# Side-chain recognition at a CheW-like domain

The target is a CheW-like domain-containing protein from a Chloroflexota bacterium.

Target sequence: MRVIFEDVVVPDVGSLDLSVPATPEIRISAVRARQLVGIYMGNYVGLFLHGQTLDELVVREDRVYWRVPVILSRGRQGRIGIVGAVDVDADTGELMLDDLLIAEIKENARNLTTRQALEPVG

Starting minibinder: MDELDELFEELRNAKTPEEAMAIIRIIVRELSGEEYDEEDLIYIYDVFLSSKEGGRDAKKAFEEYIEQ

Computed backbone of the complex, before any changes:
């Protein structure tokens, strides 16, 4: 499992100051976070979008998140590629989504589908 | 009720994720004629979960997902 610290000032040389919650709570498992992302994507964004198995925990401000990759996968074509990621609050299960992220995921999925599914004929 | 409809009824009544995955493996074989690996079956399980939450027909969702 990797732990990523975001919004941290990283010096060229010198001391690195990492801020972590004193007692962070993980109440939503990695498996559940993946499922929550998959459920949301399938209901509201696209049938072929899923949460992939994850190995990243993100510390941002005073909160801890599971970073769930979003994978485009279609039955006949199989697993096509990663189209984005959604952070899931490890305490509450809240999905950190906004319209810009969703639009980006949709655009990336569209681009991957077009590039892989179509081959010029003649 | 055909055999596929019976499988979806069993899936709706599954008591554990393991039971659900076993049923899904059978459904996928019936719909596609192919064996999907465990990762792909997990994604199909997610289609079931999203359909259940969204009040959508799981059979139609699986058919669209697998046969498209």
């Amino acid at each position: 499992m990797r732990v990523i610290f975001e919004d941290v000032v990283v010096p060229d040389v010198g001391s690195l100051d990492l801020s972590v919650p004193a007692t962070p709570e993980i109440r939503i498992s990695a498996v559940r976070a993946r499922q929550l992302v998959g459920i949301y994507m399938g209901n509201y964004v696209g049938l072929f979008l899923h949460g992939q198995t994850l190995d990243e925990l993100v510390v941002r401000e005073d909160r801890v998140y599971w970073r769930v990759p979003v994978i485009l996968s279609r039955g006949r074509q199989g697993r096509i590629g990663i189209v984005g990621a959604v952070d899931v609050d490890a305490d509450t299960g809240e999905l950190m989504l906004d319209d810009l992220l969703i639009a980006e995921i949709k655009e990336n999925a569209r681009n991957l589908t077009t590039r892989q599914a179509l081959e010029p004929v003649g | 009720m055909d055999e596929l409809d019976e499988l979806f009824e069993e899936l709706r009544n599954a008591k554990t994720p393991e039971e659900a995955m076993a049923i899904i493996r059978i459904i996928v074989r019936e719909l596609s004629g192919e064996e999907y690996d465990e990762e792909d079956l997990i994604y199909i399980y997610d289609v079931f979960l999203s359909s259940k939450e969204g009040g959508r027909d799981a059979k139609k969702a699986f058919e669209e997902y697998i046969e498209q």

All structures and binding effects described here are computed predictions, not measurements.

## The acidic patch and the central tyrosine

The first candidate is D40N/Q68S. The binder's D40 forms a salt bridge with target R79, and its terminal Q68 rests on target F48. The variant is predicted to perform worse than the starting design, which remains the current lead. N40 hydrogen-bonds to the target backbone at G75 and R76, while S68 keeps F48, reaches R74 and bonds to the G75 backbone. However, binder positions 37 and 40 both lose their salt bridges to R79, which may outweigh these gains.

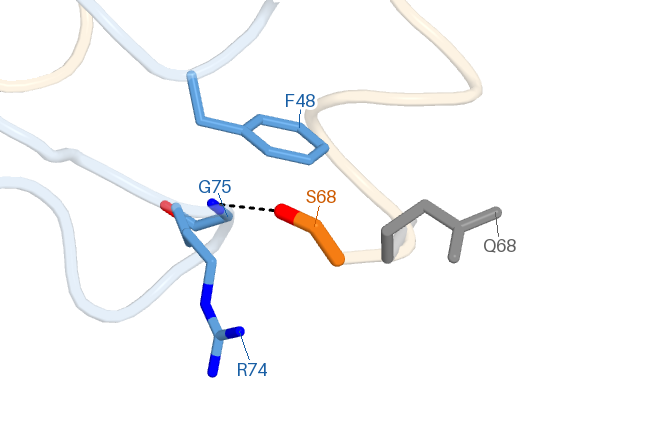
Q68S beside target F48, R74 and G75, with the old side chain gray, the new one orange and target residues blue. Here and below, any dashes link polar atoms that lie close in one sampled model; a bond that most other predictions lack is treated as absent in the text.

Next comes Y43F/D46S/E53D. Binder Y43 lies against target H50, I71, S73 and R79, D46 pairs with target R34, and E53 touches target I39 and hydrogen-bonds to N43. Were the binder to take on these swaps, the expected result would be a large loss of binding. No reliable complex emerges, so the lost hydroxyl, lost charge and shortened acid cannot be weighed separately.

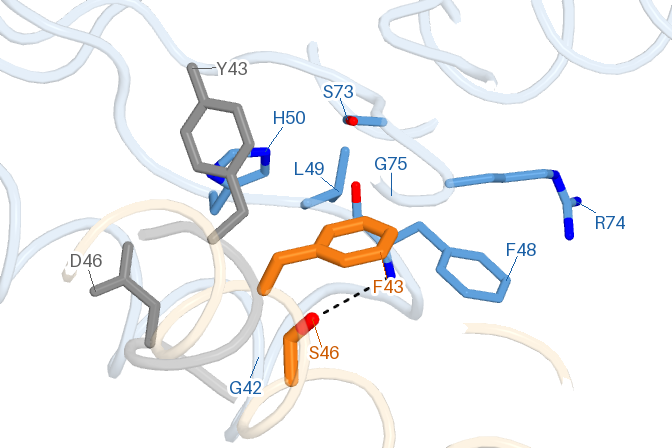
Y43F and D46S with nearby target residues, including F48, H50 and S73.

D40N/E53D alters the binder's links to target R79 and to target I39 and N43. The computed call is that binding is down. D53 preserves both contacts of the longer glutamate, but N40 only grazes the target, and binder D37, E39 and Y43 each lose an interaction with R79. A weakened hold on that arginine is the likelier cause.

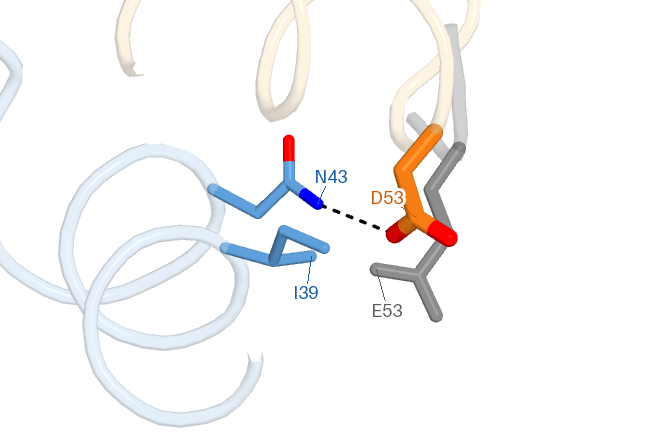
E53D beside target I39 and N43.

Y43E replaces only the binder ring that covers target H50, I71, S73 and R79. Per the model, it probably impairs recognition severely. The binder has no dependable placement. Glutamate could in principle pair with R79, but it presumably cannot replace the ring's broad packing surface, and it adds charge to an already acidic helix.

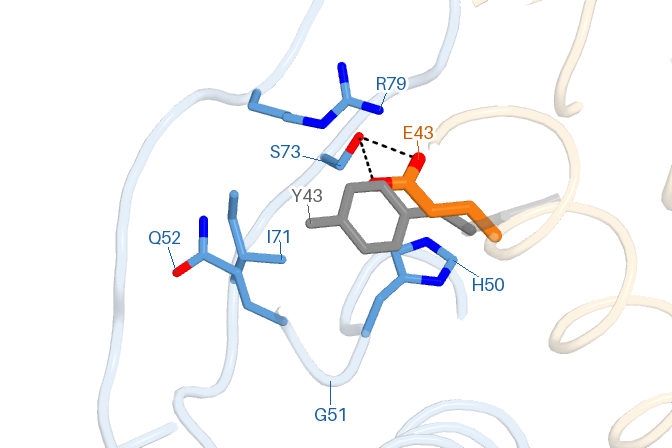
Y43E among target residues including H50, I71, S73 and R79.

## Along the target helix

D46S/Q68S changes the binder's partners for target R34 and F48. The complex is likely looser than with the current lead. S68 keeps F48 and bonds to the G75 backbone, but S46 merely brushes target G38 and H50, and binder Y36 leaves G75. Giving up the R34 salt bridge plausibly contributes, since serine is both short and neutral.

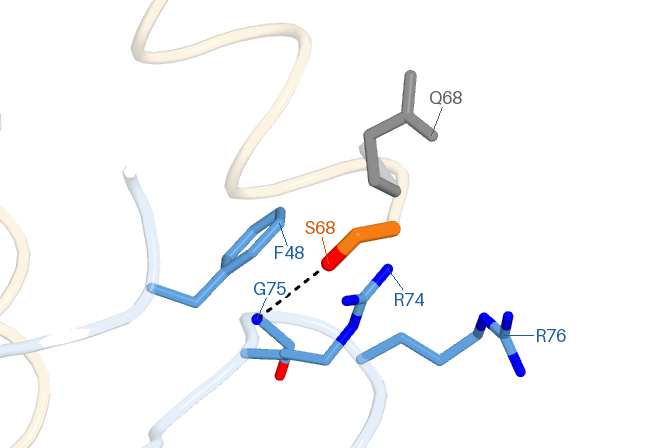
Q68S near target F48, R74, G75 and R76.

D40N/S50A/E53D combines the swaps facing target R79, I39 and N43 with one at binder S50, which sits against target I39 and G42 and bonds to N43 through its backbone. The set makes for a worse binder in the prediction. A50 and D53 retain their predecessors' contacts, as expected for a backbone bond in the case of A50. Binder positions 37 and 40 again lose their R79 salt bridges. Every candidate containing D40N shares this loss, although none tests that swap alone.

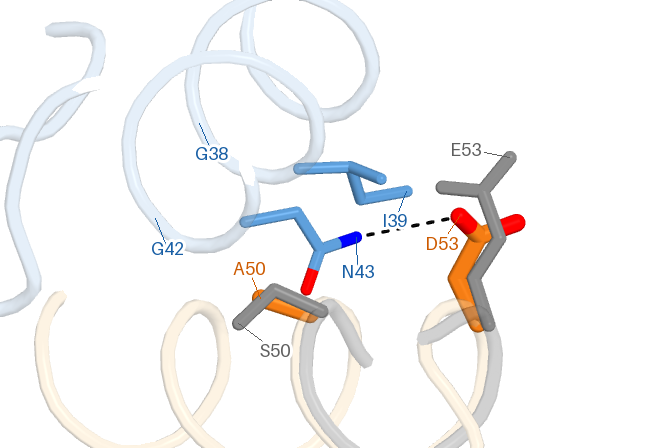
S50A and E53D beside target G38, I39, G42 and N43.

In E39R/S50D, the affected residues are binder E39, which pairs with target R79 and hydrogen-bonds to Q52, and S50, beside target I39 and G42. The variant is predicted to perform far worse than the current lead. Its position on the target is unresolved. Arginine could repel R79, and aspartate could be costly to bury against the helix, so either swap might be responsible.

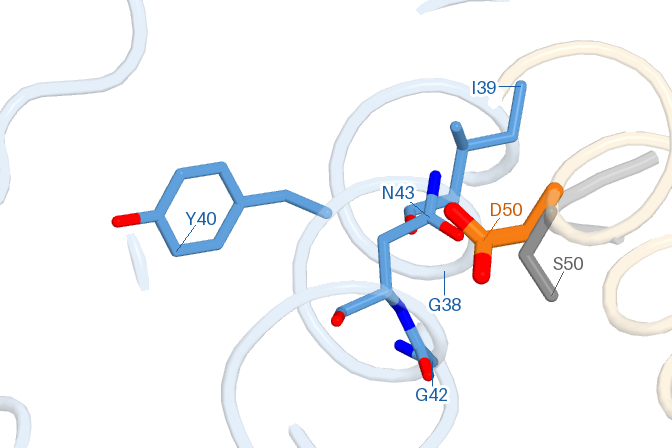
S50D, with the variant laid onto the earlier design's pose, near target G38, I39, G42 and N43.

S51A changes a binder residue that only skims target N43. Adopting it would bring essentially no change in predicted binding, and the current lead stays. A51 is equally peripheral, suggesting that the hydroxyl contributes little. Binder Y43 loses its contact with target S73 at no evident cost.

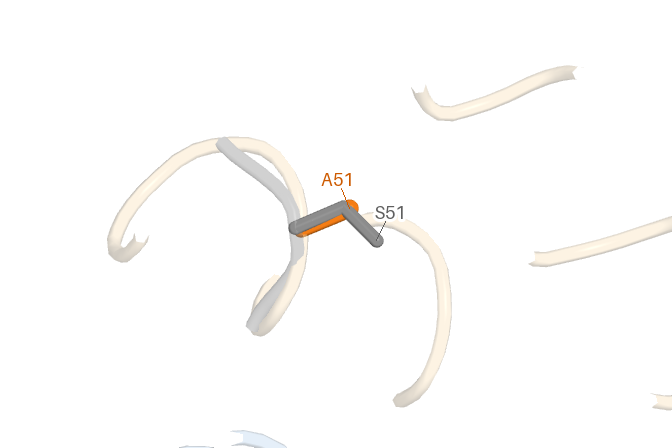
S51A, with no target residue close enough to be drawn.

## The hydrophobic loop and its surroundings

A61D/E64D/Y65V remodels the binder's last helix. A61 hardly reaches target L47, whereas E64 rests on it. Y65 contacts target L47, F48, H50, S73 and R74, with hydrogen bonds to H50, S73 and the G75 backbone. Here the computed call is that binding is up, and all three swaps enter the current lead.

D61 now lies against L47, D64 largely withdraws, and V65 packs only with L47 and F48. Elsewhere, binder I42 meets target R34 and binder Y43 bonds to the L47 backbone, while Y43 loses I71 and Y36 loses G75. Compact valine may suit the hydrophobic pair and let the neighbouring helix settle differently, though no swap can be credited individually. A long list of contacts, like that of Y65, need not mean a better fit.

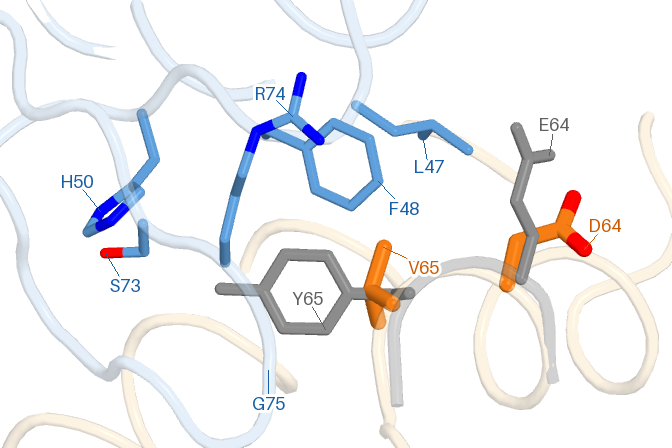
Y65V and E64D beside target L47, F48, H50, S73, R74 and G75.

L49W/E67Q enlarges the binder leucine lying on target Q35 and I39 and neutralizes a glutamate at the fringe of target R76. According to the model, it probably impairs recognition greatly. No trustworthy arrangement is found. Crowding of the target helix by tryptophan is a reasonable guess, but E67Q may contribute.

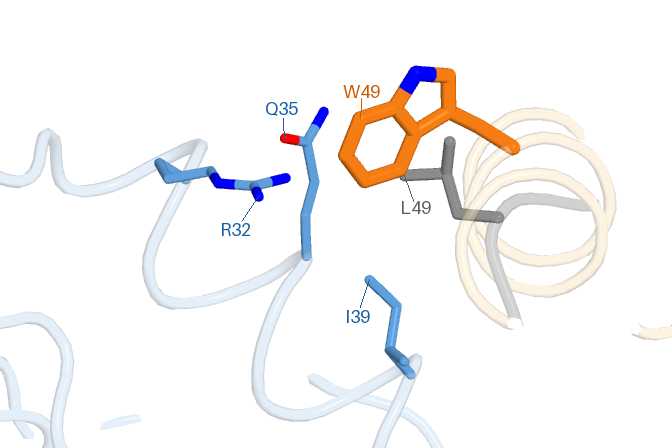
L49W beside target R32, Q35 and I39.

E39V/V65F/E67Q changes binder residues that touch target R79, cover L47 and F48, and skim R76, respectively. The complex is likely much looser than with the current lead. Without a credible docked structure, the cause stays open: valine removes a charge near R79, phenylalanine may overfill the site at position 65, and E67Q again appears only in combination.

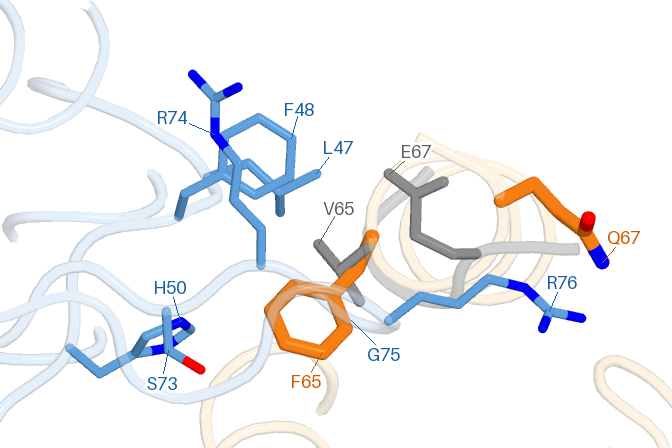
V65F and E67Q near target residues including L47, F48 and R76.

Y43G/V65Y removes the binder side chain lying on target H50 and S73 and bonding to the L47 backbone, and restores tyrosine where valine meets L47 and F48. This makes for a far worse predicted binder. No convincing pose results. Y65 was compatible with the starting complex, so suspicion falls mainly on glycine, which offers no side-chain packing and tends to destabilize helices.

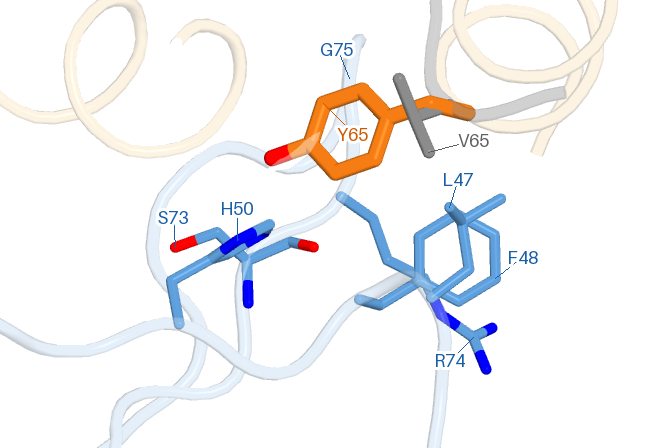
V65Y beside target L47, F48, H50, S73, R74 and G75.

## Around the target's G75 and R79

Y36W/E67W changes binder Y36, which now has no lasting target contact, and E67, which only skims target R76. The variant is predicted to perform better than the current lead and replaces it, carrying both swaps forward. W36 settles on target G75, while W67 has no persistent partner. Glycine leaves its backbone exposed to a flat ring, so W36 offers the more visible explanation, though an indirect effect of W67 remains possible.

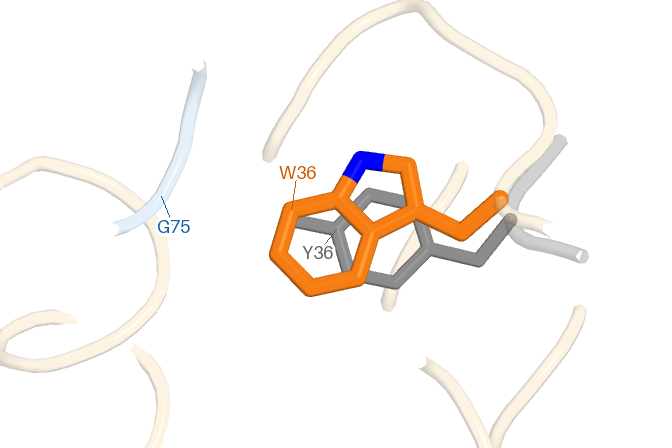
Y36W beside target G75.

D40Y/S50V/D61W adds bulk at three binder sites: D40 pairs with target R79, S50 now lightly touches the target helix around G42, and D61 rests on target L47. Were the binder to accept these swaps, a large loss of binding would be expected. The model cannot place it reliably. The missing salt bridge and crowding at any of the sites are all plausible causes.

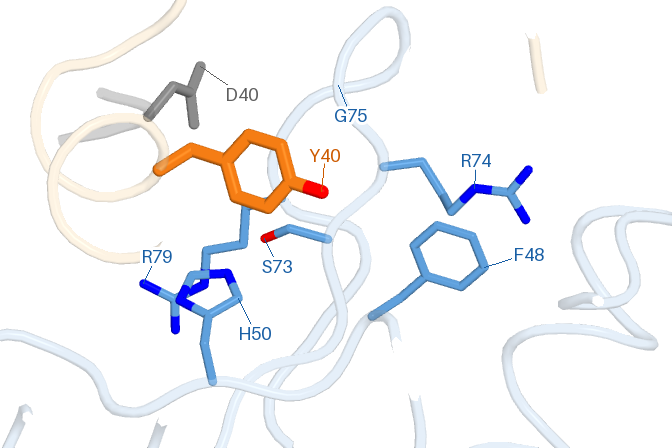
D40Y near target residues including S73, G75 and R79.

D40E/Y43R lengthens the binder acid paired with target R79 and replaces the tyrosine that contacts target H50, S73 and the L47 backbone. The computed call is that binding is sharply down. There is no secure pose to inspect. Arginine sacrifices the ring and brings positive charge near R79, while the longer acid may misalign the salt bridge.

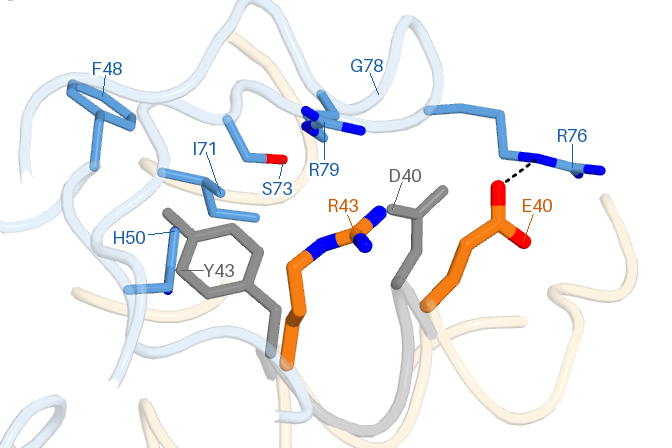
Y43R and D40E among target residues including H50, S73 and R79.

Q68S, now on its own, shortens the binder's terminal residue against target F48. Per the model, it probably enhances recognition, and it joins the current lead. S68 keeps F48 and adds a hydrogen bond to the target's G75 backbone, which may anchor the chain end. The same bond appeared alongside D40N and D46S. Those companions may have masked its benefit, although the rest of the binder has also changed since then.

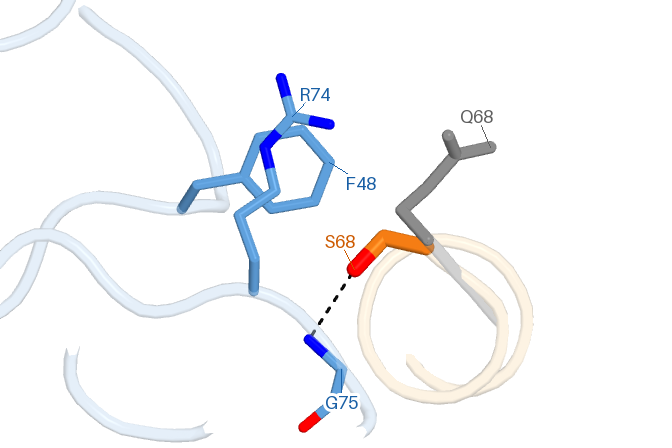
Q68S beside target F48, R74 and G75.

## What the target favors

The best design carries Y36W/A61D/E64D/Y65V/E67W/Q68S. It has a confidently modelled interface and is predicted to bind far better than the starting design.

Final sequence: MDELDELFEELRNAKTPEEAMAIIRIIVRELSGEEWDEEDLIYIYDVFLSSKEGGRDAKKDFEDVIWS

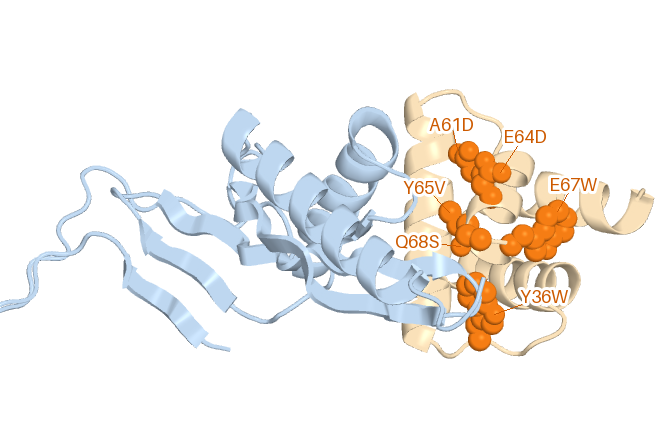
The whole final complex, with the target pale blue, the binder pale orange and side chains that differ from the start as orange spheres.

The predictions favor acidic binder residues facing the target's arginines: D37, E39 and D40 around R79, and D46, supported by I42 packing, at R34. Between these sites they favor tyrosine at binder position 43, covering target H50 and S73 and bonding to the L47 backbone. Every candidate replacing it fares far worse, though only Y43E isolates the position.

Along the target helix, binder L49 and E53 cover I39, while R56 and the backbone of a small residue at position 50 hydrogen-bond to N43. Position 51 tolerates serine or alanine. At the target's L47 and F48, the favored combination includes binder D61 and a compact, hydrophobic V65. Target G75 accommodates a broad ring from binder position 36 and a hydrogen bond from the small terminal S68, the only gain traced to a single swap.

The predictions argue against removing the acids near R79 or R34, placing positive charge near R79, and giving up Y43. Extra bulk at binder positions 49, 50, 61 and 65 also merits caution, although that evidence comes only from combined swaps.